A minibinder against cytidylate kinase from Spirochaetales

The binder covered a largely helical surface of cytidylate kinase, where exposed aromatic side chains lay among many charged ones. The structures and the effects of mutations described here were computed, not measured.

Target sequence: MRIAISGKSGCGNTTVSTMVAERLGYPMINYTFRTMAKERGIDFWEFHRMAEKDDSIDRELDERQIALAMAQENCVLGSRLAIWMLEEADVKIYLTASVEERARRIFRREGGEPGKKLEETRERDAFDSARYARIYGIDNNDASRADMVIDTEGRTPEEVTDIIISYVSRGVTLGAHVHGRDCTKKNR

Starting binder, 63 residues: MLTMKEVLVKLYGILRHLGDEDERSAMMKALNEGDYDYPELSYFTDEEREVLRQYRKKFVGEQ

Modelled complex:
């Protein structure tokens, strides 16, 4: 079973993905830009400068993550674009929170001016969304690919993880039973 | 002449490539505190750092 988990900055995607992988005993796909730089024997900052001028480097990073996920029988891939890029994932989870809540979470980690963090978060979201649309044709506001959309507002990472594990465990238990076409609804 | 938008594209490109939420948060915290000796911020030229000072005024305040 391959599980893709995505969410905007401040949704807890990395924490939840790590916890899901640990609870299931699944490998977590953790191939990063630093991993790719090390494999090529290139200094991180030199490689970053190359990638600033060549979008194919970021696309190759995404392709390697997908290839690593497809080489596993079981895995978790957590990334901003996983649910769009890993099309053959068995389970696709999208994590949400309001921009206000995400800004508060980001402020707790980064500091800054509390009254201005919301504007900063909106600008960062807009830069990300514009890049995803330009390079990949992906609208990261469109969660229609997700099998489940989870609002993380008012929930701990443990509670969010419990929801995902319950969903995945029911699918495994009901494997043959799922032939009854019960699997298209979100946020049930 | 470098613009705010050009420098922010570089900043967010770095954030994307750090790959680790702790590293991203630490770099942004250093920026918000004005600690330009922080390793990831040393990537920026003196001209780019001047633009980042204007970023601090916009989102952090002048202190």
């Amino acid at each position: 079973m391959r599980i893709a988990i995505s969410g905007k900055s401040g949704c807890g995607n990395t924490t939840v993905s790590t916890m899901v992988a640990e609870r299931l005993g699944y490998p977590m796909i953790n191939y990063t830009f630093r991993t790719m730089a090390k494999e090529r024997g290139i200094d991180f900052w030199e490689f970053h400068r190359m990638a600033e001028k060549d979008d194919s480097i970021d696309r190759e990073l995404d392709e390697r993550q997908i290839a690593l996920a497809m080489a596993q029988e079981n895995c978790v891939l957590g990334s901003r674009l996983a649910i769009w890029m890993l099309e053959e994932a068995d389970v696709k989870i999208y994590l949400t929170a309001s921009v206000e809540e995400r800004a508060r979470r980001i402020f707790r980690r980064e500091g800054g001016e509390p009254g201005k963090k919301l504007e900063e978060t909106r600008e960062r979201d807009a830069f990300d969304s514009a890049r995803y649309a330009r390079i990949y044709g992906i609208d990261n506001n469109d969660a229609s690919r997700a099998d489940m959309v989870i609002d993380t507002e008012g929930r701990t990472p443990e509670e969010v993880t419990d929801i995902i594990i319950s969903y995945v465990s029911r699918g495994v238990t009901l494997g043959a039973h799922v032939h009854g076409r019960d699997c298209t609804k979100k946020n049930r | 002449m470098l613009t705010m938008k050009e420098v922010l594209v570089k900043l967010y490109g770095i954030l994307r490539h750090l790959g680790d939420e702790d590293e991203r948060s630490a770099m942004m915290k250093a920026l918000n505190e004005g600690d330009y000796d922080y390793p990831e911020l040393s990537y920026f030229t003196d001209e780019e750092r001047e633009v980042l000072r204007q970023y601090r005024k916009k989102f952090v305040g002048e202190q």

On one side, the target presented Phe33, Phe44, Trp45 and His48, bordered by Arg34 and Asp58. On the other lay Arg109, Glu110, a loop reaching Lys116, and a helix bearing Glu119, Glu120, Glu123, Arg124 and Phe127. Each mutant carried two mutations in the binder and was compared with the parent sequence, the best design up to that point. No mutation was tested alone.

1. Leucine 18 to arginine with glutamate 23 to histidine ranked far worse than the parent sequence. The binder's loop residue Leu18 had rested against target Phe44, and its Glu23, in helix 2, had formed a salt bridge with target Arg34. The mutant could not be placed reliably. Adding a positive charge and removing a negative one near Arg34 may both have hurt.

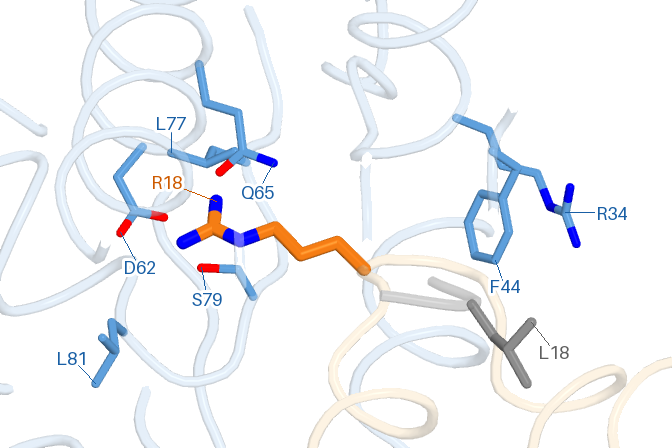
Leucine 18 to arginine, overlaid on the parent's pose near target Arg34 and Phe44, with the old side chain gray, the new one orange and target residues blue. The close-ups each come from a single predicted structure, whose polar contacts are dashed; the discussion ignores those that don't recur across predictions.

2. Tyrosine 12 to lysine with phenylalanine 59 to methionine also ranked far worse. In helix 1, the binder's Tyr12 had lain against target Arg124 and Phe127, whereas lysine found no lasting partner, perhaps repelled by the arginine. In helix 3, methionine exchanged the phenylalanine's contacts with target Glu119, Glu120 and Glu123 for packing against Lys116 and a backbone hydrogen bond with Glu113. The binder's Tyr55 also lost its packing against target Glu120.

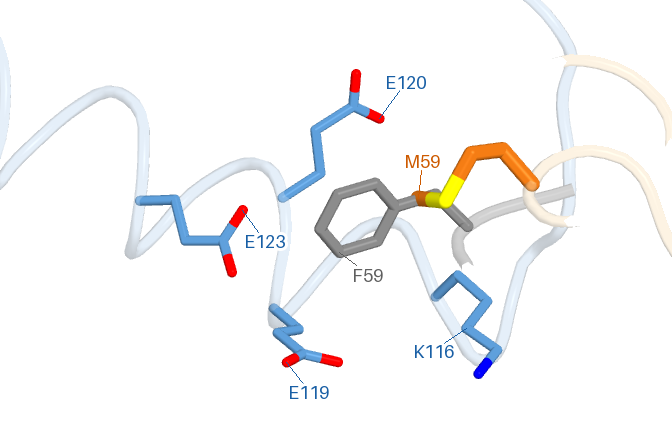
Phenylalanine 59 to methionine, with target Lys116, Glu119, Glu120 and Glu123.

3. Leucine 8 to phenylalanine and methionine 28 to serine gave a worse-ranked mutant. The binder's Leu8, in helix 1, had touched target Phe127, but the larger ring made no consistent contact. Serine in helix 2 still reached target Glu110, although the binder's Lys29 lost that residue and its Tyr55 stopped packing against target Glu120. The overall fit appeared looser.

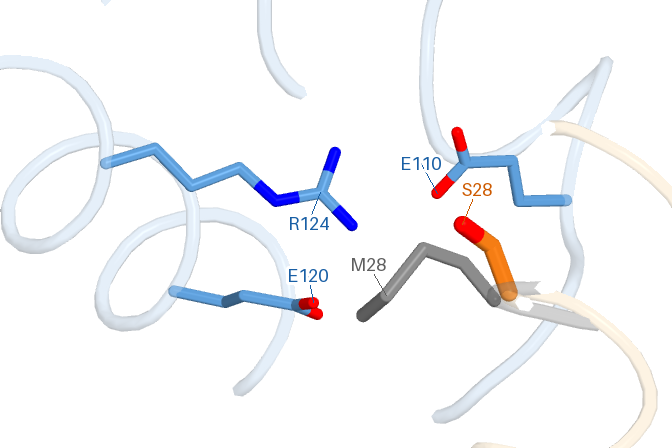
Methionine 28 to serine, with target Glu110, Glu120 and Arg124.

4. With leucine 18 to glutamate and glutamate 21 to asparagine, the binder ranked worse. The new glutamate left target Phe44 for a salt bridge with Arg80, a hydrogen bond to Thr14 and contact with Ser79. Position 21, in helix 2, remained peripheral. The binder's His17 lost target Phe44 and its hydrogen bond to His48, suggesting that the new polar contacts came at the cost of the loop's seat on the aromatic patch.

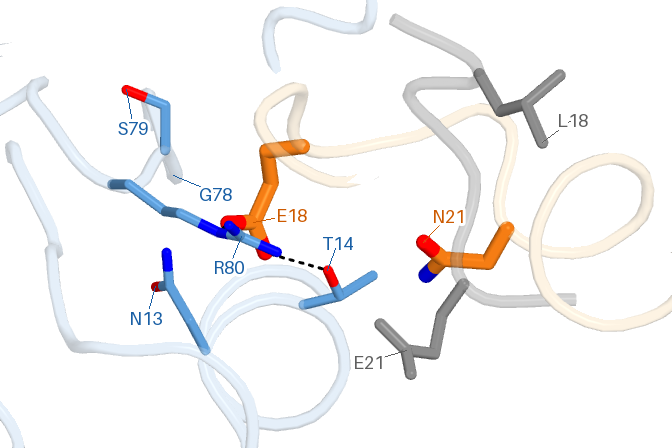
Leucine 18 to glutamate and glutamate 21 to asparagine, with the parent overlaid on the new pose near target Thr14, Ser79 and Arg80.

5. Leucine 18 to isoleucine with lysine 29 to leucine left the ranking about the same, and the parent sequence was kept. Isoleucine preserved the contact with target Phe44 and added a backbone hydrogen bond to Arg34. Leucine in helix 2 lay against target Glu110, as lysine had. Position 18 seemed to suit a hydrophobic side chain, while position 29 apparently did not need its charge.

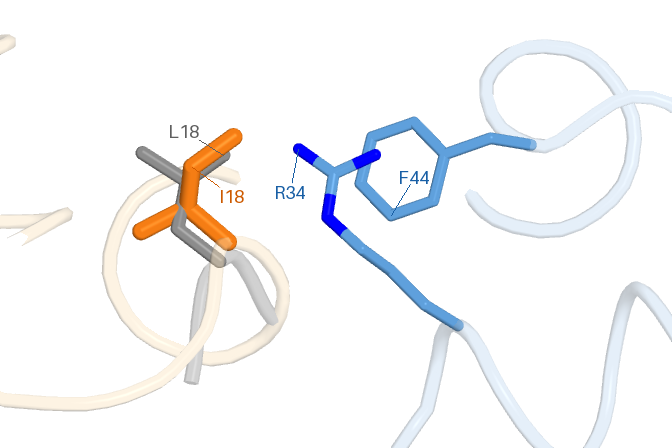
Leucine 18 to isoleucine, with target Arg34 and Phe44.

6. Histidine 17 to glutamate with glycine 61 to isoleucine ranked worse. The binder's loop residue His17 had nestled against target Phe33, Phe44 and Asp58, hydrogen bonding to His48 and Asp58. Glutamate kept the aromatic neighbours and the His48 bond but lost Asp58, as might be expected of two like charges. Near the binder's end, isoleucine gained contact with target Glu113, while nearby Phe59 traded target Glu123 for Lys116.

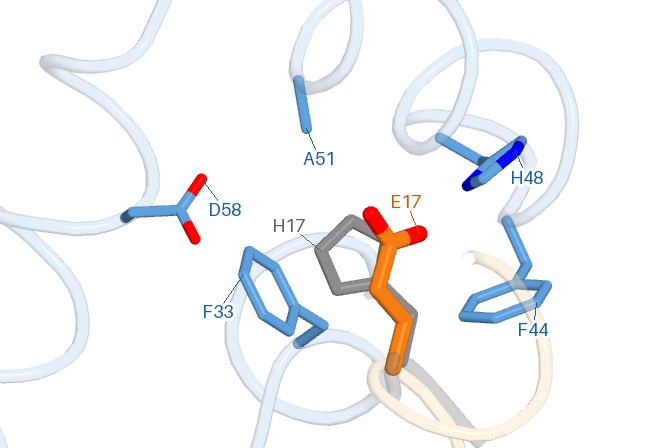
Histidine 17 to glutamate, with target Phe33, Phe44, His48 and Asp58.

7. Valine 9 to histidine with histidine 17 to tyrosine likewise ranked worse. Position 9, in helix 1, kept its contact with target Phe127. Tyrosine lay among target Phe33, Phe44, His48 and Ala51 and retained the hydrogen bond to Asp58, though not that to His48. The binder's Tyr55 lost its packing against target Glu120. These modest changes did not clearly explain the decline.

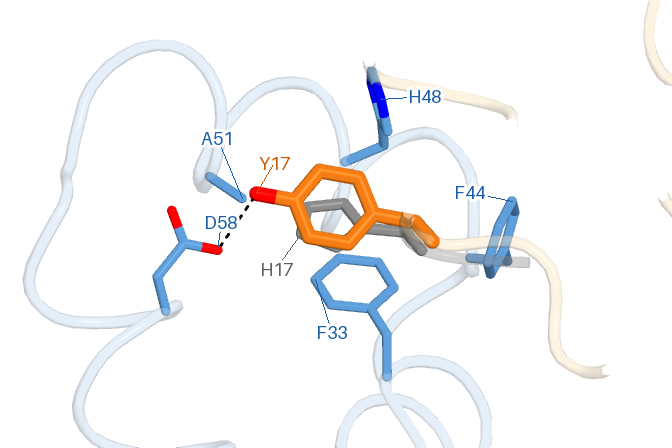
Histidine 17 to tyrosine, with target Phe33, Phe44, His48, Ala51 and Asp58.

8. The mutant carrying isoleucine 14 to threonine and glutamate 23 to phenylalanine ranked far worse. No dependable binding arrangement was predicted. The binder's Ile14, in helix 1, had covered target Trp45 and His48, and threonine offered less nonpolar surface. As in mutant 1, the acidic partner of target Arg34 was gone, which cast suspicion on position 23 without isolating it.

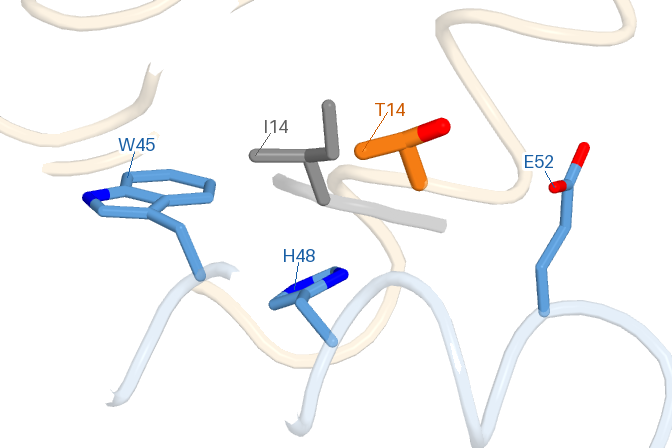
Isoleucine 14 to threonine, with target Trp45, His48 and Glu52.

9. Leucine 15 to glutamate with lysine 29 to isoleucine ranked worse. The binder's Leu15, in helix 1, had only grazed target Arg124, whereas glutamate formed a salt bridge with it. Isoleucine kept the contact with target Glu110, which the binder's Ser25 now also engaged. The contacts therefore did not account for the result, although losing a leucine might have disturbed the binder's own packing.

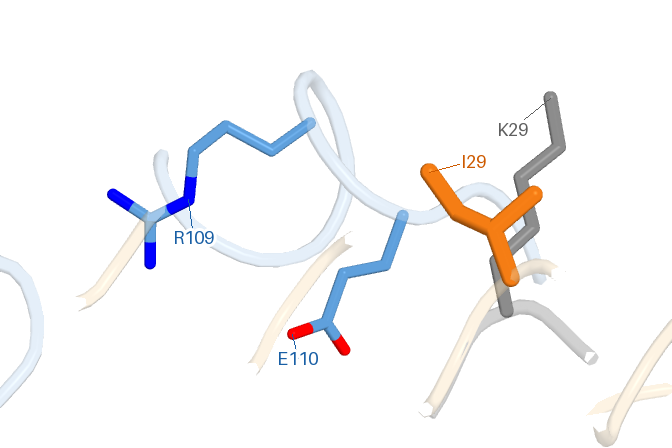
Lysine 29 to isoleucine, with target Arg109 and Glu110.

10. A worse ranking followed leucine 15 to proline with phenylalanine 59 to tyrosine. The binder shifted on the target. Proline made little contact, and tyrosine left the three target glutamates for Lys116. The binder's His17 moved from target Phe33, Phe44 and His48 to Leu61, Asp62 and Leu81. Proline cannot donate a backbone hydrogen bond and may have distorted helix 1 just before this loop.

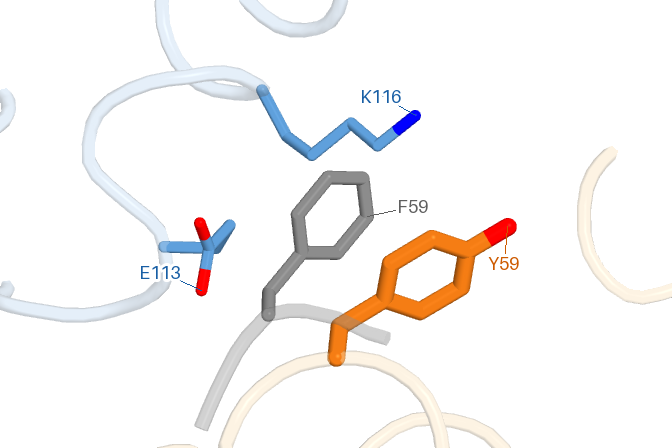
Phenylalanine 59 to tyrosine, with the parent overlaid on the new pose near target Glu113 and Lys116.

11. Lysine 29 to arginine with lysine 57 to threonine made no appreciable difference to the ranking, so the parent sequence remained. Arginine stayed against target Glu110 and added hydrogen bonds to the backbone of Arg108 and Arg109. Threonine, in helix 3, lost the backbone hydrogen bond that lysine had made to target Lys116. The gain and loss may have cancelled, or both may have been minor.

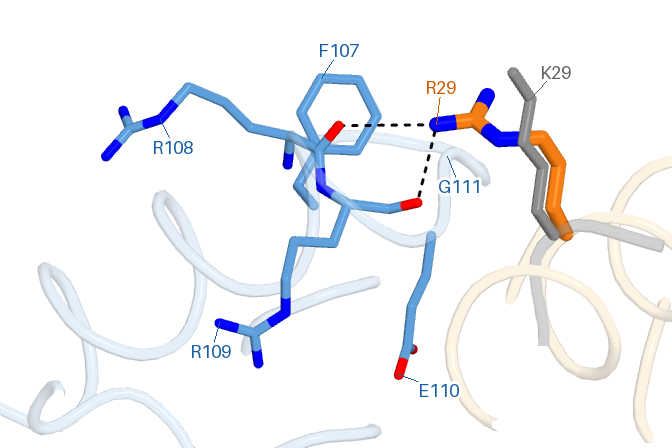
Lysine 29 to arginine, with target Arg108, Arg109 and Glu110.

12. Tyrosine 12 to asparagine with histidine 17 to phenylalanine ranked about level with the parent sequence and was not carried forward. Asparagine kept target Phe127 but released Arg124, which the binder's Leu15 now touched. Phenylalanine gave up both of the histidine's hydrogen bonds and settled among target Phe33, Phe44, Phe47, His48 and Ala51. Nonpolar packing may have replaced those bonds, unless the asparagine masked a cost.

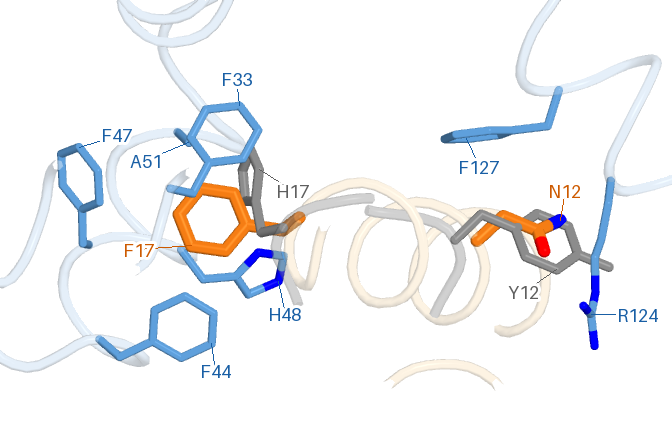
Histidine 17 to phenylalanine and tyrosine 12 to asparagine, with target Phe33, Phe44, Phe47, His48, Arg124 and Phe127.

13. Tyrosine 12 to asparagine with glycine 19 to asparagine ranked better and became the parent sequence. The binder's Asn12 only brushed target Arg124 and Phe127, so the tyrosine ring was evidently dispensable. Its loop residue Asn19 reached target Thr32, where glycine had made no lasting contact, and its Lys10 gained a salt bridge with target Glu52. Comparison with mutant 12 could not assign the credit, because position 17 also differed.

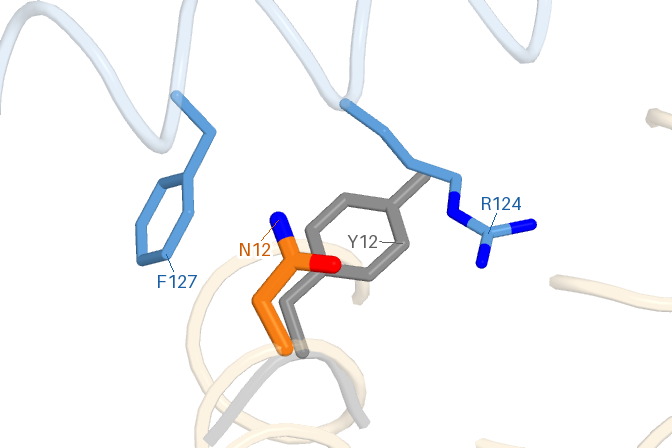
Tyrosine 12 to asparagine, with target Arg124 and Phe127.

14. Arginine 24 to tyrosine with valine 60 to alanine ranked better than this new parent sequence and replaced it. In helix 2, the binder's Arg24 had lacked a steady partner, whereas tyrosine lay against target Arg124. An aromatic ring plausibly suited that neighbour better than another positive charge. Alanine, in the binder's tail, largely withdrew from target Gly112. Helix 1 resettled, with the binder's Met4, Lys5 and Leu8 meeting target Lys116, Glu123 and Glu119, respectively. Its Val9, Lys10 and Ile14 lost target Phe127, Glu52 and Trp45, respectively.

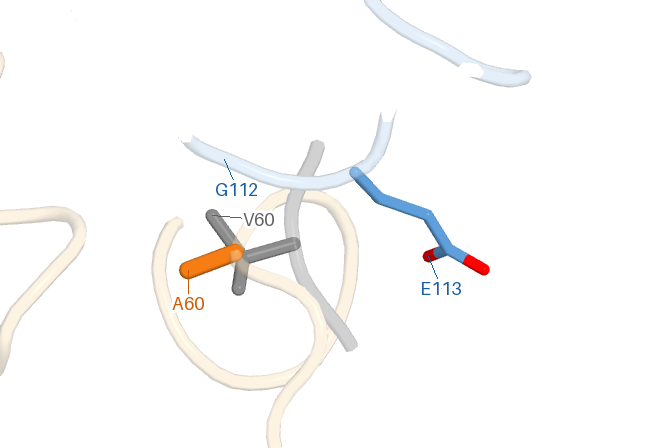
Valine 60 to alanine, with target Gly112 and Glu113.

15. Arginine 16 to tyrosine with histidine 17 to tyrosine ranked far worse than the parent sequence, now mutant 14. The binder's Arg16, at the end of helix 1, had formed a salt bridge with target Asp58 and a hydrogen bond to the backbone of Ala51. Tyrosine lost both, although it still touched target Phe127 and Arg131. The binder's Tyr17 hydrogen bonded to target Asp58 and Arg131 but lost Phe44 and the His48 bond. Removing the positive partner of Asp58 probably contributed.

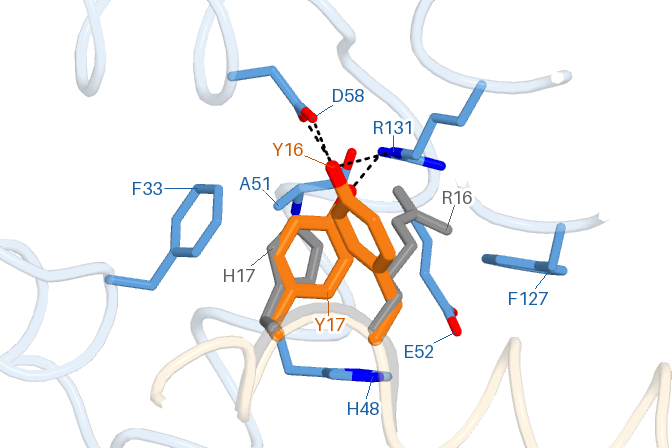
Histidine 17 to tyrosine and arginine 16 to tyrosine, with target Phe33, His48, Ala51, Asp58 and Arg131.

16. Arginine 16 to tyrosine with serine 25 to aspartate ranked far worse as well. Tyrosine again lacked the salt bridge to target Asp58 and lay against Arg131 and Tyr132. In helix 2, serine had hydrogen bonded to target Glu110. Aspartate paired with target Arg109 instead, but brought a like charge close to Glu110. The binder's Met4, Lys5 and Leu8 lost their recently gained contacts, suggesting a disturbance along helix 1.

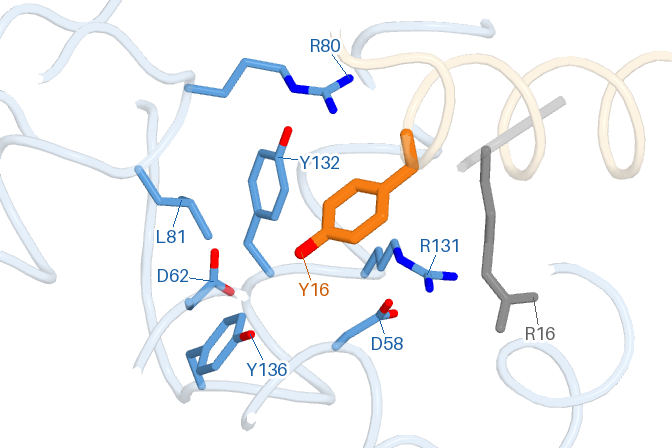
Arginine 16 to tyrosine, with target Asp58, Arg80, Arg131 and Tyr132.

17. For histidine 17 to tyrosine with serine 25 to aspartate, the ranking was far worse. The binder's position on the target could not be predicted with confidence. Its His17 and Ser25 had hydrogen bonded to opposite sides of the site, at target His48 and Asp58 and at Glu110, so both sides may have been unsettled together. Arg16 remained in this binder, showing that keeping it was not enough.

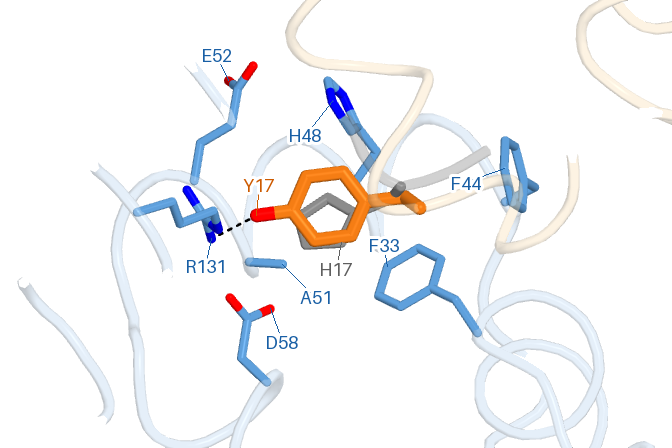
Histidine 17 to tyrosine, with target Phe33, Phe44, His48 and Asp58.

18. Glycine 13 to serine with lysine 58 to tyrosine ranked far worse. Serine in helix 1, like glycine, only skimmed target His48, Glu52 and Phe127. Tyrosine in helix 3 lost the backbone hydrogen bond that lysine had made to target Lys116. The binder's Leu8 and Val9 lost target Glu119 and Glu123, respectively, while its Glu21 gained contacts with target Gly10 and Arg109. The size of the decline was not readily explained.

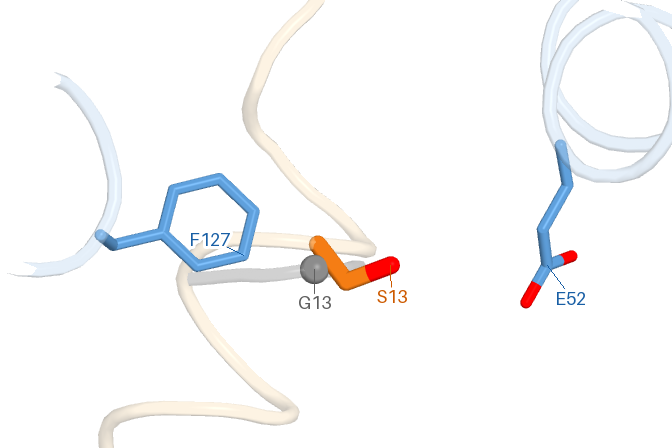
Glycine 13 to serine, with target Glu52 and Phe127.

Mutant 14 was the best design overall, ranking far better than the start and having a confidently predicted interface. It carried tyrosine 12 to asparagine, glycine 19 to asparagine, arginine 24 to tyrosine and valine 60 to alanine.

Final binder: MLTMKEVLVKLNGILRHLNDEDEYSAMMKALNEGDYDYPELSYFTDEEREVLRQYRKKFAGEQ

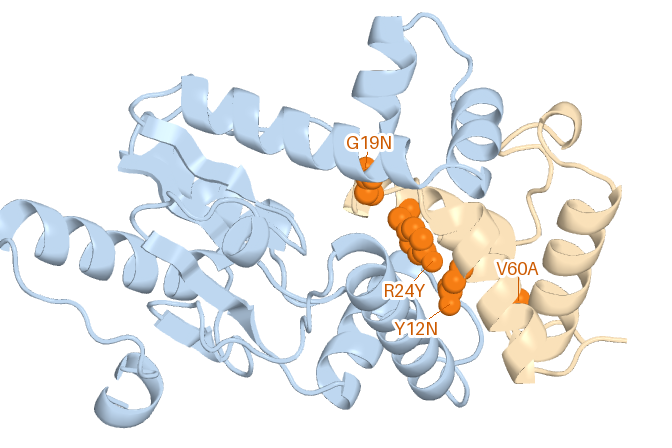
The final complex, with the target pale blue, the binder pale orange and the side chains that differ from the start as orange spheres.

The predictions favored a binder that held both sides of this surface. On the aromatic side, they favored Arg16 paired with target Asp58, histidine or possibly phenylalanine at 17 against target Phe33 and Phe44, leucine or isoleucine at 18 against Phe44, and an acidic residue at 23 facing Arg34. On the other side, the best binder placed an aromatic Tyr24 against target Arg124 and a small, neutral Ser25 beside Glu110. Its Leu8 lay along the target's glutamate-rich helix, its Tyr55 hydrogen bonded to Glu120, and its Lys58 and Phe59 held the target's loop at Lys116 and Glu113. Asparagine sufficed at binder position 12, and position 29 tolerated leucine or arginine.

Subject to the pairing of the mutations, the predictions argued against a charge at binder position 18, tyrosine at 16 or 17, glutamate at 17, aspartate at 25, lysine at 12, and replacing Leu15 with glutamate or proline or Glu23 with a ring. A new salt bridge was not enough to make a better design, since mutants 4, 9 and 16 each gained one and still ranked worse.